An arginine on a loop of GrpE, a nucleotide exchange factor for the chaperone DnaK, marks this site, which also takes in nearby helices and strands. The target is the Eubacteriales protein, and the binder is a 115-residue nanobody. Every structure and outcome here is a computed prediction, and none comes from an assay.

Target sequence: MENNTPVDKNKEISQETFEPALEKKAEEGTKTEEITEKGETTEMVNIEELKRQYDEQLKRSDEYYQRLIRMQADFENYRRRVGKEKEELLKFAAEDLIVKLLPVLDNFERALVAPNEDNQNTSKFKEGIEMIYRQFIDVLVKEGLSIIPTVGQQFDPVNHEVILQEEIEGQPDNNIIEELRRGYFFKGKVIRPAWVKVARSGKS

Starting nanobody: QVQLVESGGGLVQAGGSLRLSCAASGFTSRNDAMAWYRQAPGKEREWVAAIDTKSNNTKYADSVKGRFTISRDNAKNTVYLQMNSLKPEDTAVYYCYVQLFLNYWGQGTQVTVSA

Predicted structure:
């Protein structure tokens, strides 16, 4: 028992049917207005009524246009905000990844600095690895990686961390005499300070 | 491949002068620091002078300040160490050094200053 047409009270309002909605209501309605009055009077009334309806539609059209403009502005503002947030996220993700790669760079450096064993196969292999390392470094440099200078620099607590001090005559106080671990900048920011040994003047 | 080749060493009497050269190849010299080190027999290697190629700032060990001058010819990618008023204590093997993503050393050049 499904008279769920319901509606039909005919109504058809609580009717769920999609077909009633497609029922072509296009035909109804417009003809009754013309008949109720005399032709002349009917014409005058129809003209004034049409003008009023036209003006109302112009007003609605302008209101929709203003809403559309506002929606367009809101969408452009949203796109701009999302674009900025995306750029910040990409910058942060790259920095975190670069920091995690620093131990890998340290291991490359250690392997490439080790003495050769007077074996041509070992030397050729090491040269090949150095070429790969240089390609890797080129990629990281394009992303904004650079080394923190140590040799010939005065100690700077922003860039360097003192691990060892050594009393040495003939050296300026706090001169960096040896780099113990490479430090790095990323896009001008220190992501890891250099570990250094500094000279002390030998006084107090 | 990065390569550093020193030249200009030799035997000189005390009070004399020498000019060391370090020809560099295999890298661009825009963001590097180049330096001279020396190692006397039986002693540890010590820093002598450095030049920052970006700012052209120079620094010297106190023992050579006023006597040695480090300079650079960017067109030739060469760093020089002008050594004046040489003393017997300056006798050492002098090494060129550059700090890049790897540290590179030259083979060294001998400087001997006789009394």
């Amino acid at each position: 028992m499904e008279n769920n047409t319901p509606v039909d009270k005919n109504k058809e309002i609580s009717q769920e049917t999609f077909e009633p909605a497609l029922e072509k209501k296009a035909e109804e309605g417009t003809k009754t207005e013309e008949i109720t009055e005399k032709g002349e009077t009917t014409e005058m009334v129809n003209i004034e009524e049409l003008k009023r309806q036209y003006d109302e539609q112009l007003k609605r059209s302008d209101e929709y246009y203003q809403r559309l403009i506002r929606m367009q502005a809101d969408f452009e503002n949203y796109r701009r905000r999302v674009g900025k947030e995306k750029e910040e996220l990409l910058k942060f993700a790259a920095e975190d990844l670069i920091v995690k790669l620093l131990p890998v760079l340290d291991n490359f450096e250690r392997a490439l600095v080790a003495p050769n064993e007077d074996n041509q196969n070992t030397s050729k292999f090491k040269e090949g690895i150095e070429m790969i390392y240089r390609q890797f470094i080129d990629v990281l440099v394009k992303e904004g990686l650079s080394i923190i200078p140590t040799v010939g620099q005065q100690f700077d607590p922003v860039n360097h961390e003192v691990i060892l001090q050594e009393e040495i005559e003939g050296q300026p106080d706090n001169n960096i005499i040896e780099e113990l671990r490479r430090g790095y900048f990323f896009k001008g920011k220190v992501i890891r300070p250099a570990w250094v040994k500094v000279a002390r003047s030998g006084k107090s | 491949q990065v390569q550093l080749v020193e030249s200009g060493g030799g035997l000189v009497q005390a009070g004399g002068s020498l000019r060391l050269s370090c020809a560099a190849s295999g890298f661009t010299s825009r963001n590097d620091a180049m330096a001279w080190y020396r190692q006397a027999p039986g002693k540890e290697r010590e820093w002598v002078a450095a030049i920052d190629t970006k700012s052209n700032n120079t620094k010297y060990a106190d023992s050579v300040k006023g006597r040695f001058t480090i300079s650079r010819d960017n067109a030739k990618n060469t760093v020089y160490l002008q050594m004046n008023s040489l003393k017997p204590e300056d006798t050492a093997v002098y090494y060129c050094y550059v700090q890049l993503f790897l540290n590179y050393w030259g083979q060294g050049t001998q400087v001997t200053v006789s009394a």

Numbering runs sequentially along each chain, without an antibody scheme. The arginine is the target's Arg182, which hydrogen-bonds to the binder's CDR3 loop. Each variant mutates the incumbent, the best design so far, and is compared with it.

What do Gln99→Ser and Leu102→Phe do in CDR3? Gln99 packs against target Ile147 and Pro149 and hydrogen-bonds to Thr150 and Glu179, while Leu102 rests on target Glu109, Leu112 and Tyr133. The modelled interface deteriorates sharply, and no reliable pose emerges. Serine may be too short for glutamine's bonds, or phenylalanine too bulky for leucine's place.

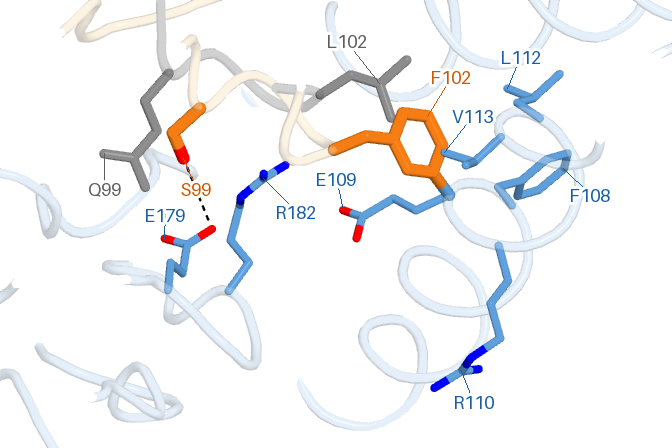
Leu102→Phe and Gln99→Ser near target Glu109, Leu112 and Glu179, with old side chains gray, new ones orange and target residues blue. Here and below, any dashes link polar atoms that lie close in one sampled model; a bond that most other predictions lack is treated as absent in the text.

How does Leu100→Ile fare on its own? This CDR3 leucine hydrogen-bonds to target Arg182 through its backbone. The variant is far less likely to bind, by the model, and cannot be placed with confidence. Contacts do not explain this, though isoleucine's branch next to the backbone could disturb the loop's shape.

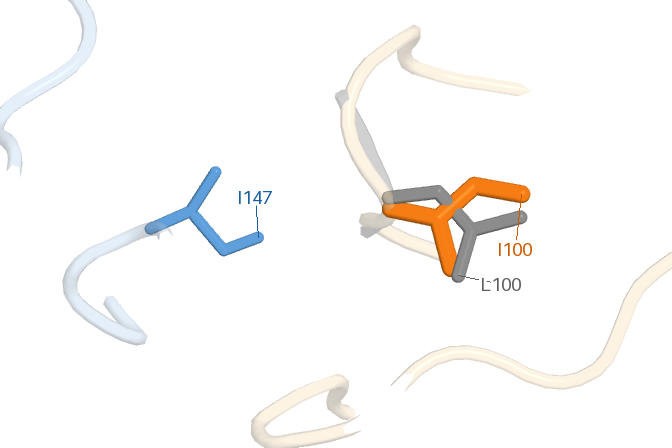
Leu100→Ile beside target Ile147.

What about Lys59→Tyr with Gln99→Thr? Lys59, in CDR2, only grazes target Gly152, Gln153 and Gln154, whereas Gln99 bonds to Thr150 and Glu179. The pair is predicted to weaken binding greatly, leaving the pose uncertain. Threonine probably lacks glutamine's reach, but the tyrosine may also contribute.

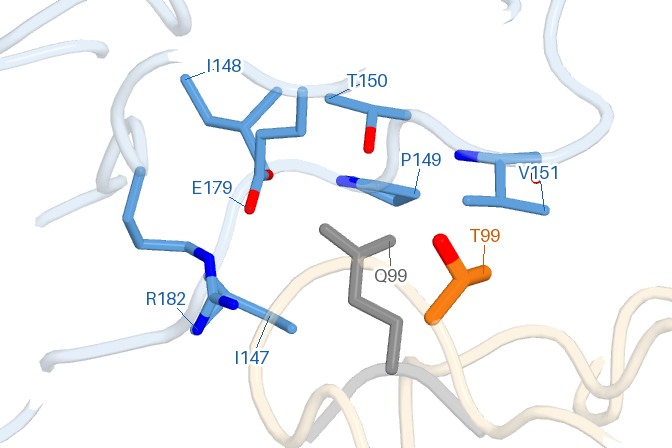
Gln99→Thr, laid onto the earlier design's pose, near target Ile147, Thr150 and Glu179.

How does CDR3 respond to Leu102→Asn and Tyr104→Trp? Leu102 lies against target Leu112 and Tyr133, and Tyr104 hydrogen-bonds to target Glu130. By the score the variant is far inferior, with no dependable pose. A polar amide may suit that partly hydrophobic patch poorly, and tryptophan lacks tyrosine's hydroxyl.

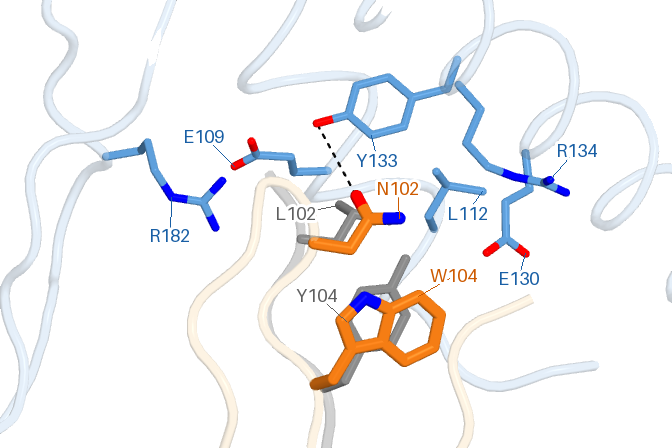
Leu102→Asn and Tyr104→Trp with target Leu112, Glu130 and Tyr133.

What follows from Gly26→Asp and Gln99→Arg? Gly26, in CDR1, brushes target Arg134, and Gln99 sits between target Ile147 and Glu179. Predicted binding diminishes steeply, and the model settles on no arrangement. Both new charges have possible partners, but arginine may not fit glutamine's space, or CDR1 may need glycine's flexibility.

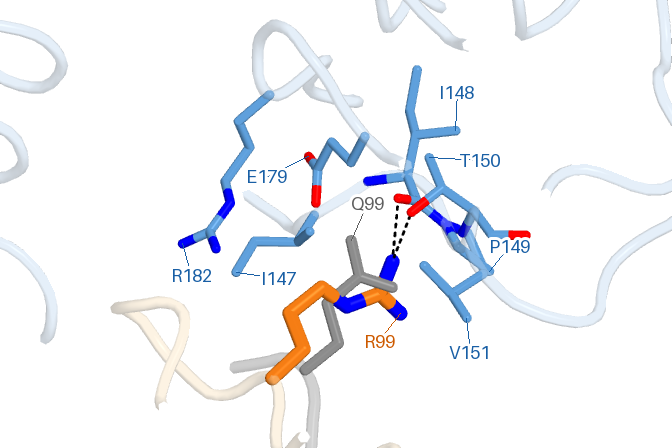
Gln99→Arg among target Ile147, Thr150, Glu179 and Arg182.

Where do Phe101→Leu and Tyr104→Arg lead? In CDR3, Phe101 packs against target Ile137, Val141, Leu145, Ser146, Ile147 and Tyr184, with backbone hydrogen bonds to Tyr133 and Arg182. Tyr104 bonds to target Glu130. The modelled interface deteriorates badly and its geometry is unresolved. Leucine may underfill the ring's pocket, although the arginine's effect cannot be separated out.

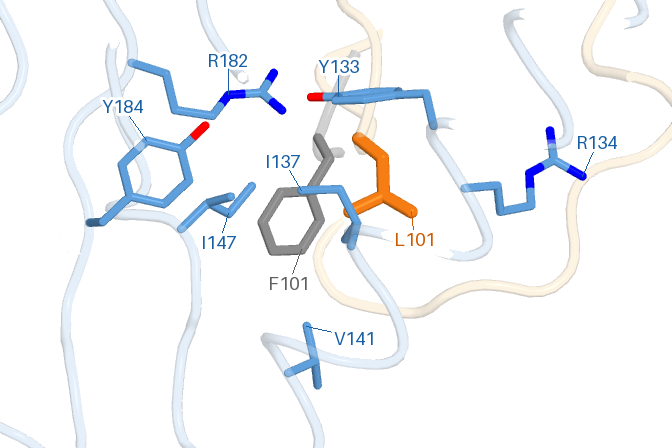
Phe101→Leu with target Ile137, Val141, Ile147 and Tyr184.

What happens with Tyr97→Asp and Leu102→Met? Tyr97, at the base of CDR3, leans on target Val151, and Leu102 meets target Glu109, Leu112 and Tyr133. The model rates this variant much less likely to bind and offers no trustworthy pose. Methionine is a mild replacement, so a charge beside the valine seems the likelier cause.

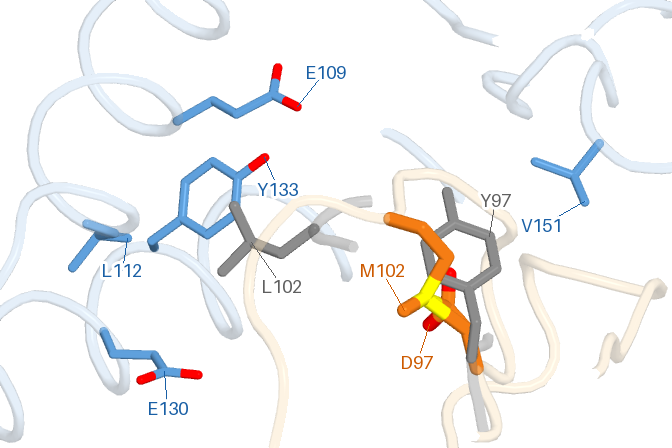
Leu102→Met and Tyr97→Asp, overlaid on the earlier design's pose, with target Leu112, Tyr133 and Val151.

How do Gln99→His and Phe101→Asp compare with the incumbent? Gln99 bonds to target Thr150 and Glu179, and Phe101 occupies the pocket around target Ile137 and Val141. They are far inferior by the score, and the binder's position is uncertain. Burying a carboxylate among hydrophobic residues is probably costly, and histidine may not reproduce the amide's bonds.

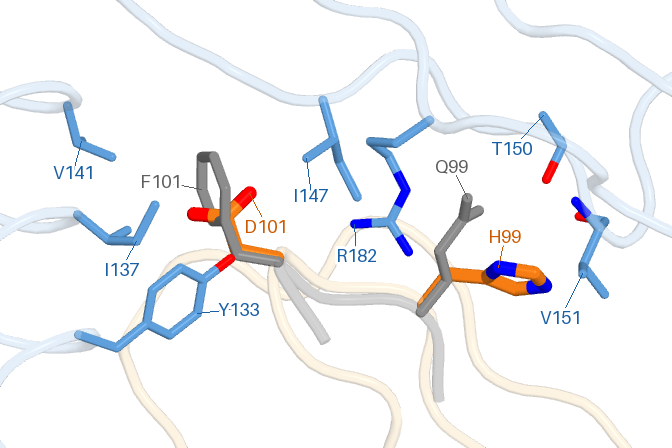
Gln99→His and Phe101→Asp, set on the earlier design's pose, near target Ile137, Val141 and Thr150.

What is the effect of Tyr97→Val with Gln99→Met? Tyr97 touches target Val151, while Gln99 both packs and hydrogen-bonds along the target stretch from Ile147 to Thr150. A large weakening of binding is predicted, with no credible pose. Methionine offers length without comparable hydrogen bonding, and valine may fall short of Val151.

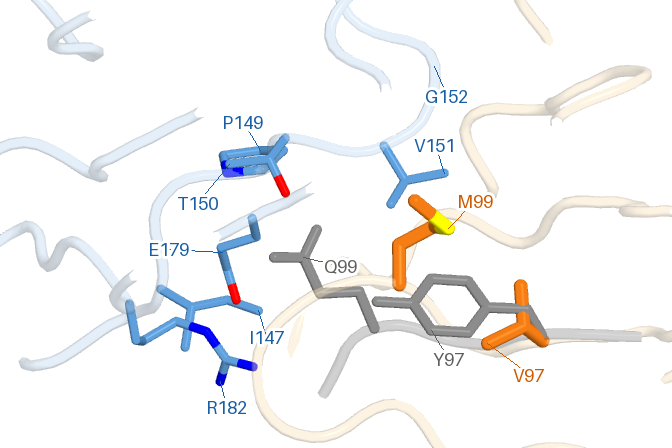
Gln99→Met and Tyr97→Val, placed on the earlier design's pose, by target Thr150, Val151 and Glu179.

What comes of Asp32→Val and Leu100→Tyr? Asp32, in CDR1, has no lasting target contact, and Leu100 makes its backbone bond to target Arg182. The modelled interface improves, and this variant becomes the incumbent. Tyr100 keeps that bond, and Val32 still has no consistent partner. Binder Phe101 gains packing on target Tyr133, while framework Trp47 loses contact with target Gln171 and Pro172. The contacts do not clearly explain the gain, and neither mutation can be credited alone.

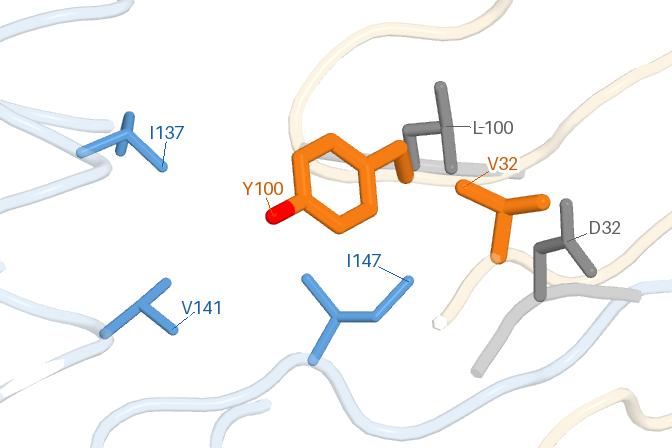
Leu100→Tyr and Asp32→Val near target Ile137, Val141 and Ile147.

How does this incumbent take Tyr97→His and Leu102→Val? Tyr97 packs on target Val151, and Leu102 now contacts target Glu130 as well as Glu109, Leu112 and Tyr133. The mutations are predicted to diminish binding severely, and no firm pose results. Both side chains shrink, which may loosen the packing.

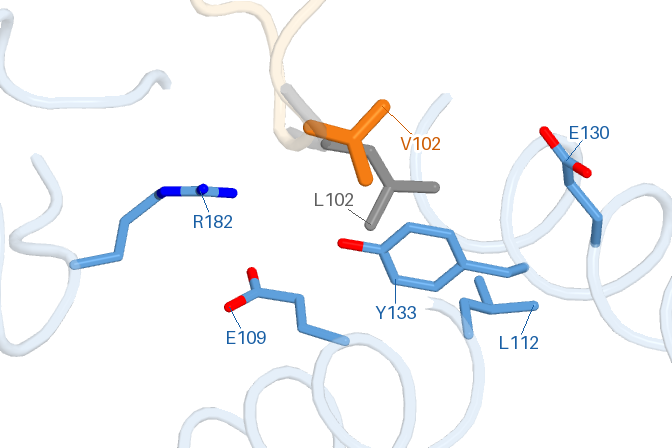
Leu102→Val facing target Glu109, Leu112, Glu130 and Tyr133.

And if Leu102→Val is paired with Tyr97→Lys? The same contacts are involved, Tyr97 on target Val151 and Leu102 on the target's helices. This variant is also much less likely to bind, by the model, and lacks a convincing pose. The shared valine could explain both results, but so could the loss of tyrosine.

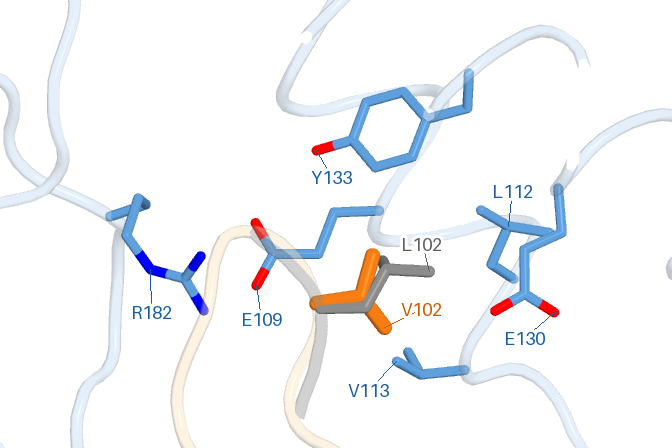
Leu102→Val with target Leu112, Val113 and Tyr133.

What does Tyr100→Glu do by itself? Tyr100's steady contact is its backbone bond to target Arg182. The mutation is predicted to strengthen binding and is carried forward. Glu100 retains the bond and adds a salt bridge to target Arg134. In CDR1, Arg30 gains a salt bridge to target Asp138 and packing on Val141, while Val32 meets target Ile147. Pairing with Arg134 plausibly helps CDR1 settle against the target.

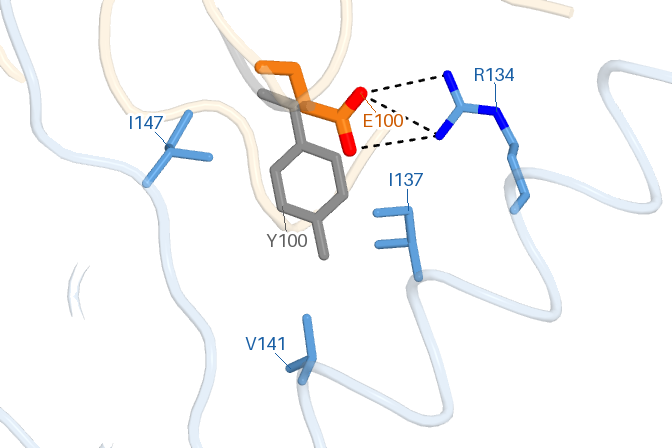
Tyr100→Glu near target Arg134, Ile137 and Val141.

What about Ala33→Leu in CDR1 with Asp52→Leu in CDR2? Ala33 scarcely reaches target Val151, and Asp52 hydrogen-bonds to target Gln153. The variant is superior by the score and takes over as incumbent. Leu33 packs on Val151, and Leu52 on target Pro149 and Gln153. Binder Trp47 also gains Val151, while Lys59 loses a hydrogen bond to target Asn175. Covering this loop with hydrophobic side chains appears to outweigh the lost polar bonds, though the leucines' shares are unknown.

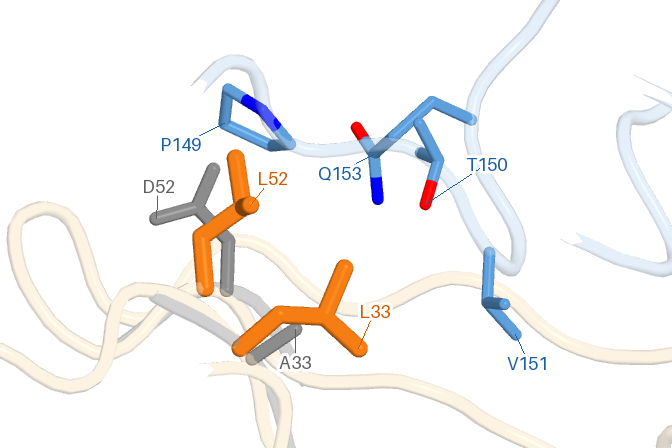
Ala33→Leu and Asp52→Leu around target Pro149, Val151 and Gln153.

How do Tyr97→Ile and Phe101→Ile perform? Tyr97 rests on target Val151, and Phe101 fills the pocket running from target Ile137 to Tyr184. The modelled interface deteriorates greatly, so the incumbent stays. Ile97 makes no steady contact. Ile101 keeps both backbone bonds and packs on target Tyr133, Arg134 and Ile137, but misses Val141, Leu145, Ser146, Ile147 and Tyr184. Binder Gln1 picks up target Glu127. Isoleucine seems too short to replace either ring.

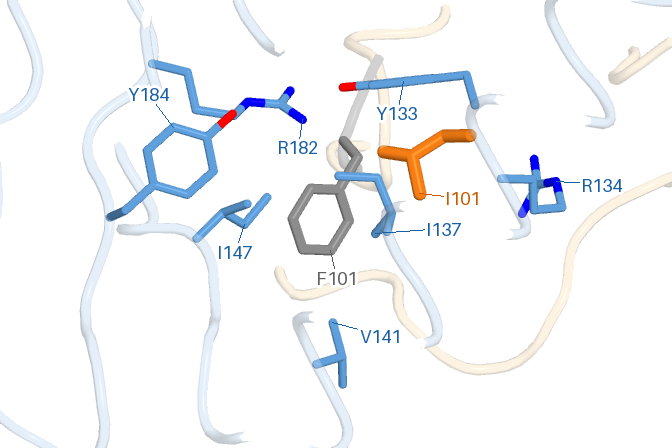
Phe101→Ile with target Tyr133, Arg134, Ile137 and Tyr184.

The best design overall carries Asp32→Val, Ala33→Leu, Asp52→Leu and Leu100→Glu, the last by way of tyrosine. It is far superior to the start by the score, and its predicted interface is confident.

Final nanobody: QVQLVESGGGLVQAGGSLRLSCAASGFTSRNVLMAWYRQAPGKEREWVAAILTKSNNTKYADSVKGRFTISRDNAKNTVYLQMNSLKPEDTAVYYCYVQEFLNYWGQGTQVTVSA

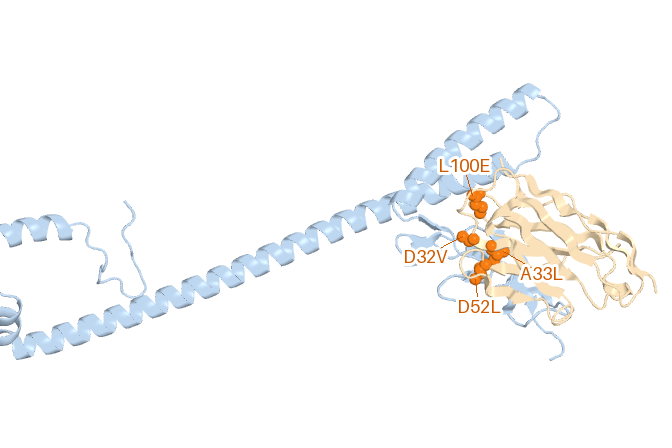
The final complex, with the target pale blue, the binder pale orange and side chains that differ from the start as orange spheres.

For this target, the predictions favor a CDR3 with Phe101 in the hydrophobic pocket, Gln99 bonding to target Thr150 and Glu179, and Leu102 against the helices. Tyr97 covers target Val151, and Tyr104 supplies a hydrogen bond, to target Arg134 in the final design. Every variant altering these five positions fares far worse, though always with two mutations at once, so their individual importance is inferred.

Binder position 100 favors glutamate, which pairs with target Arg134 while its backbone holds Arg182. Hydrophobic side chains at binder positions 32, 33 and 52 suit the target surface around Ile147, Pro149 and Val151. The predictions argue against isoleucine at 100 and, less directly, against smaller or charged replacements for the rings at 97 and 101, or giving up the amide at 99.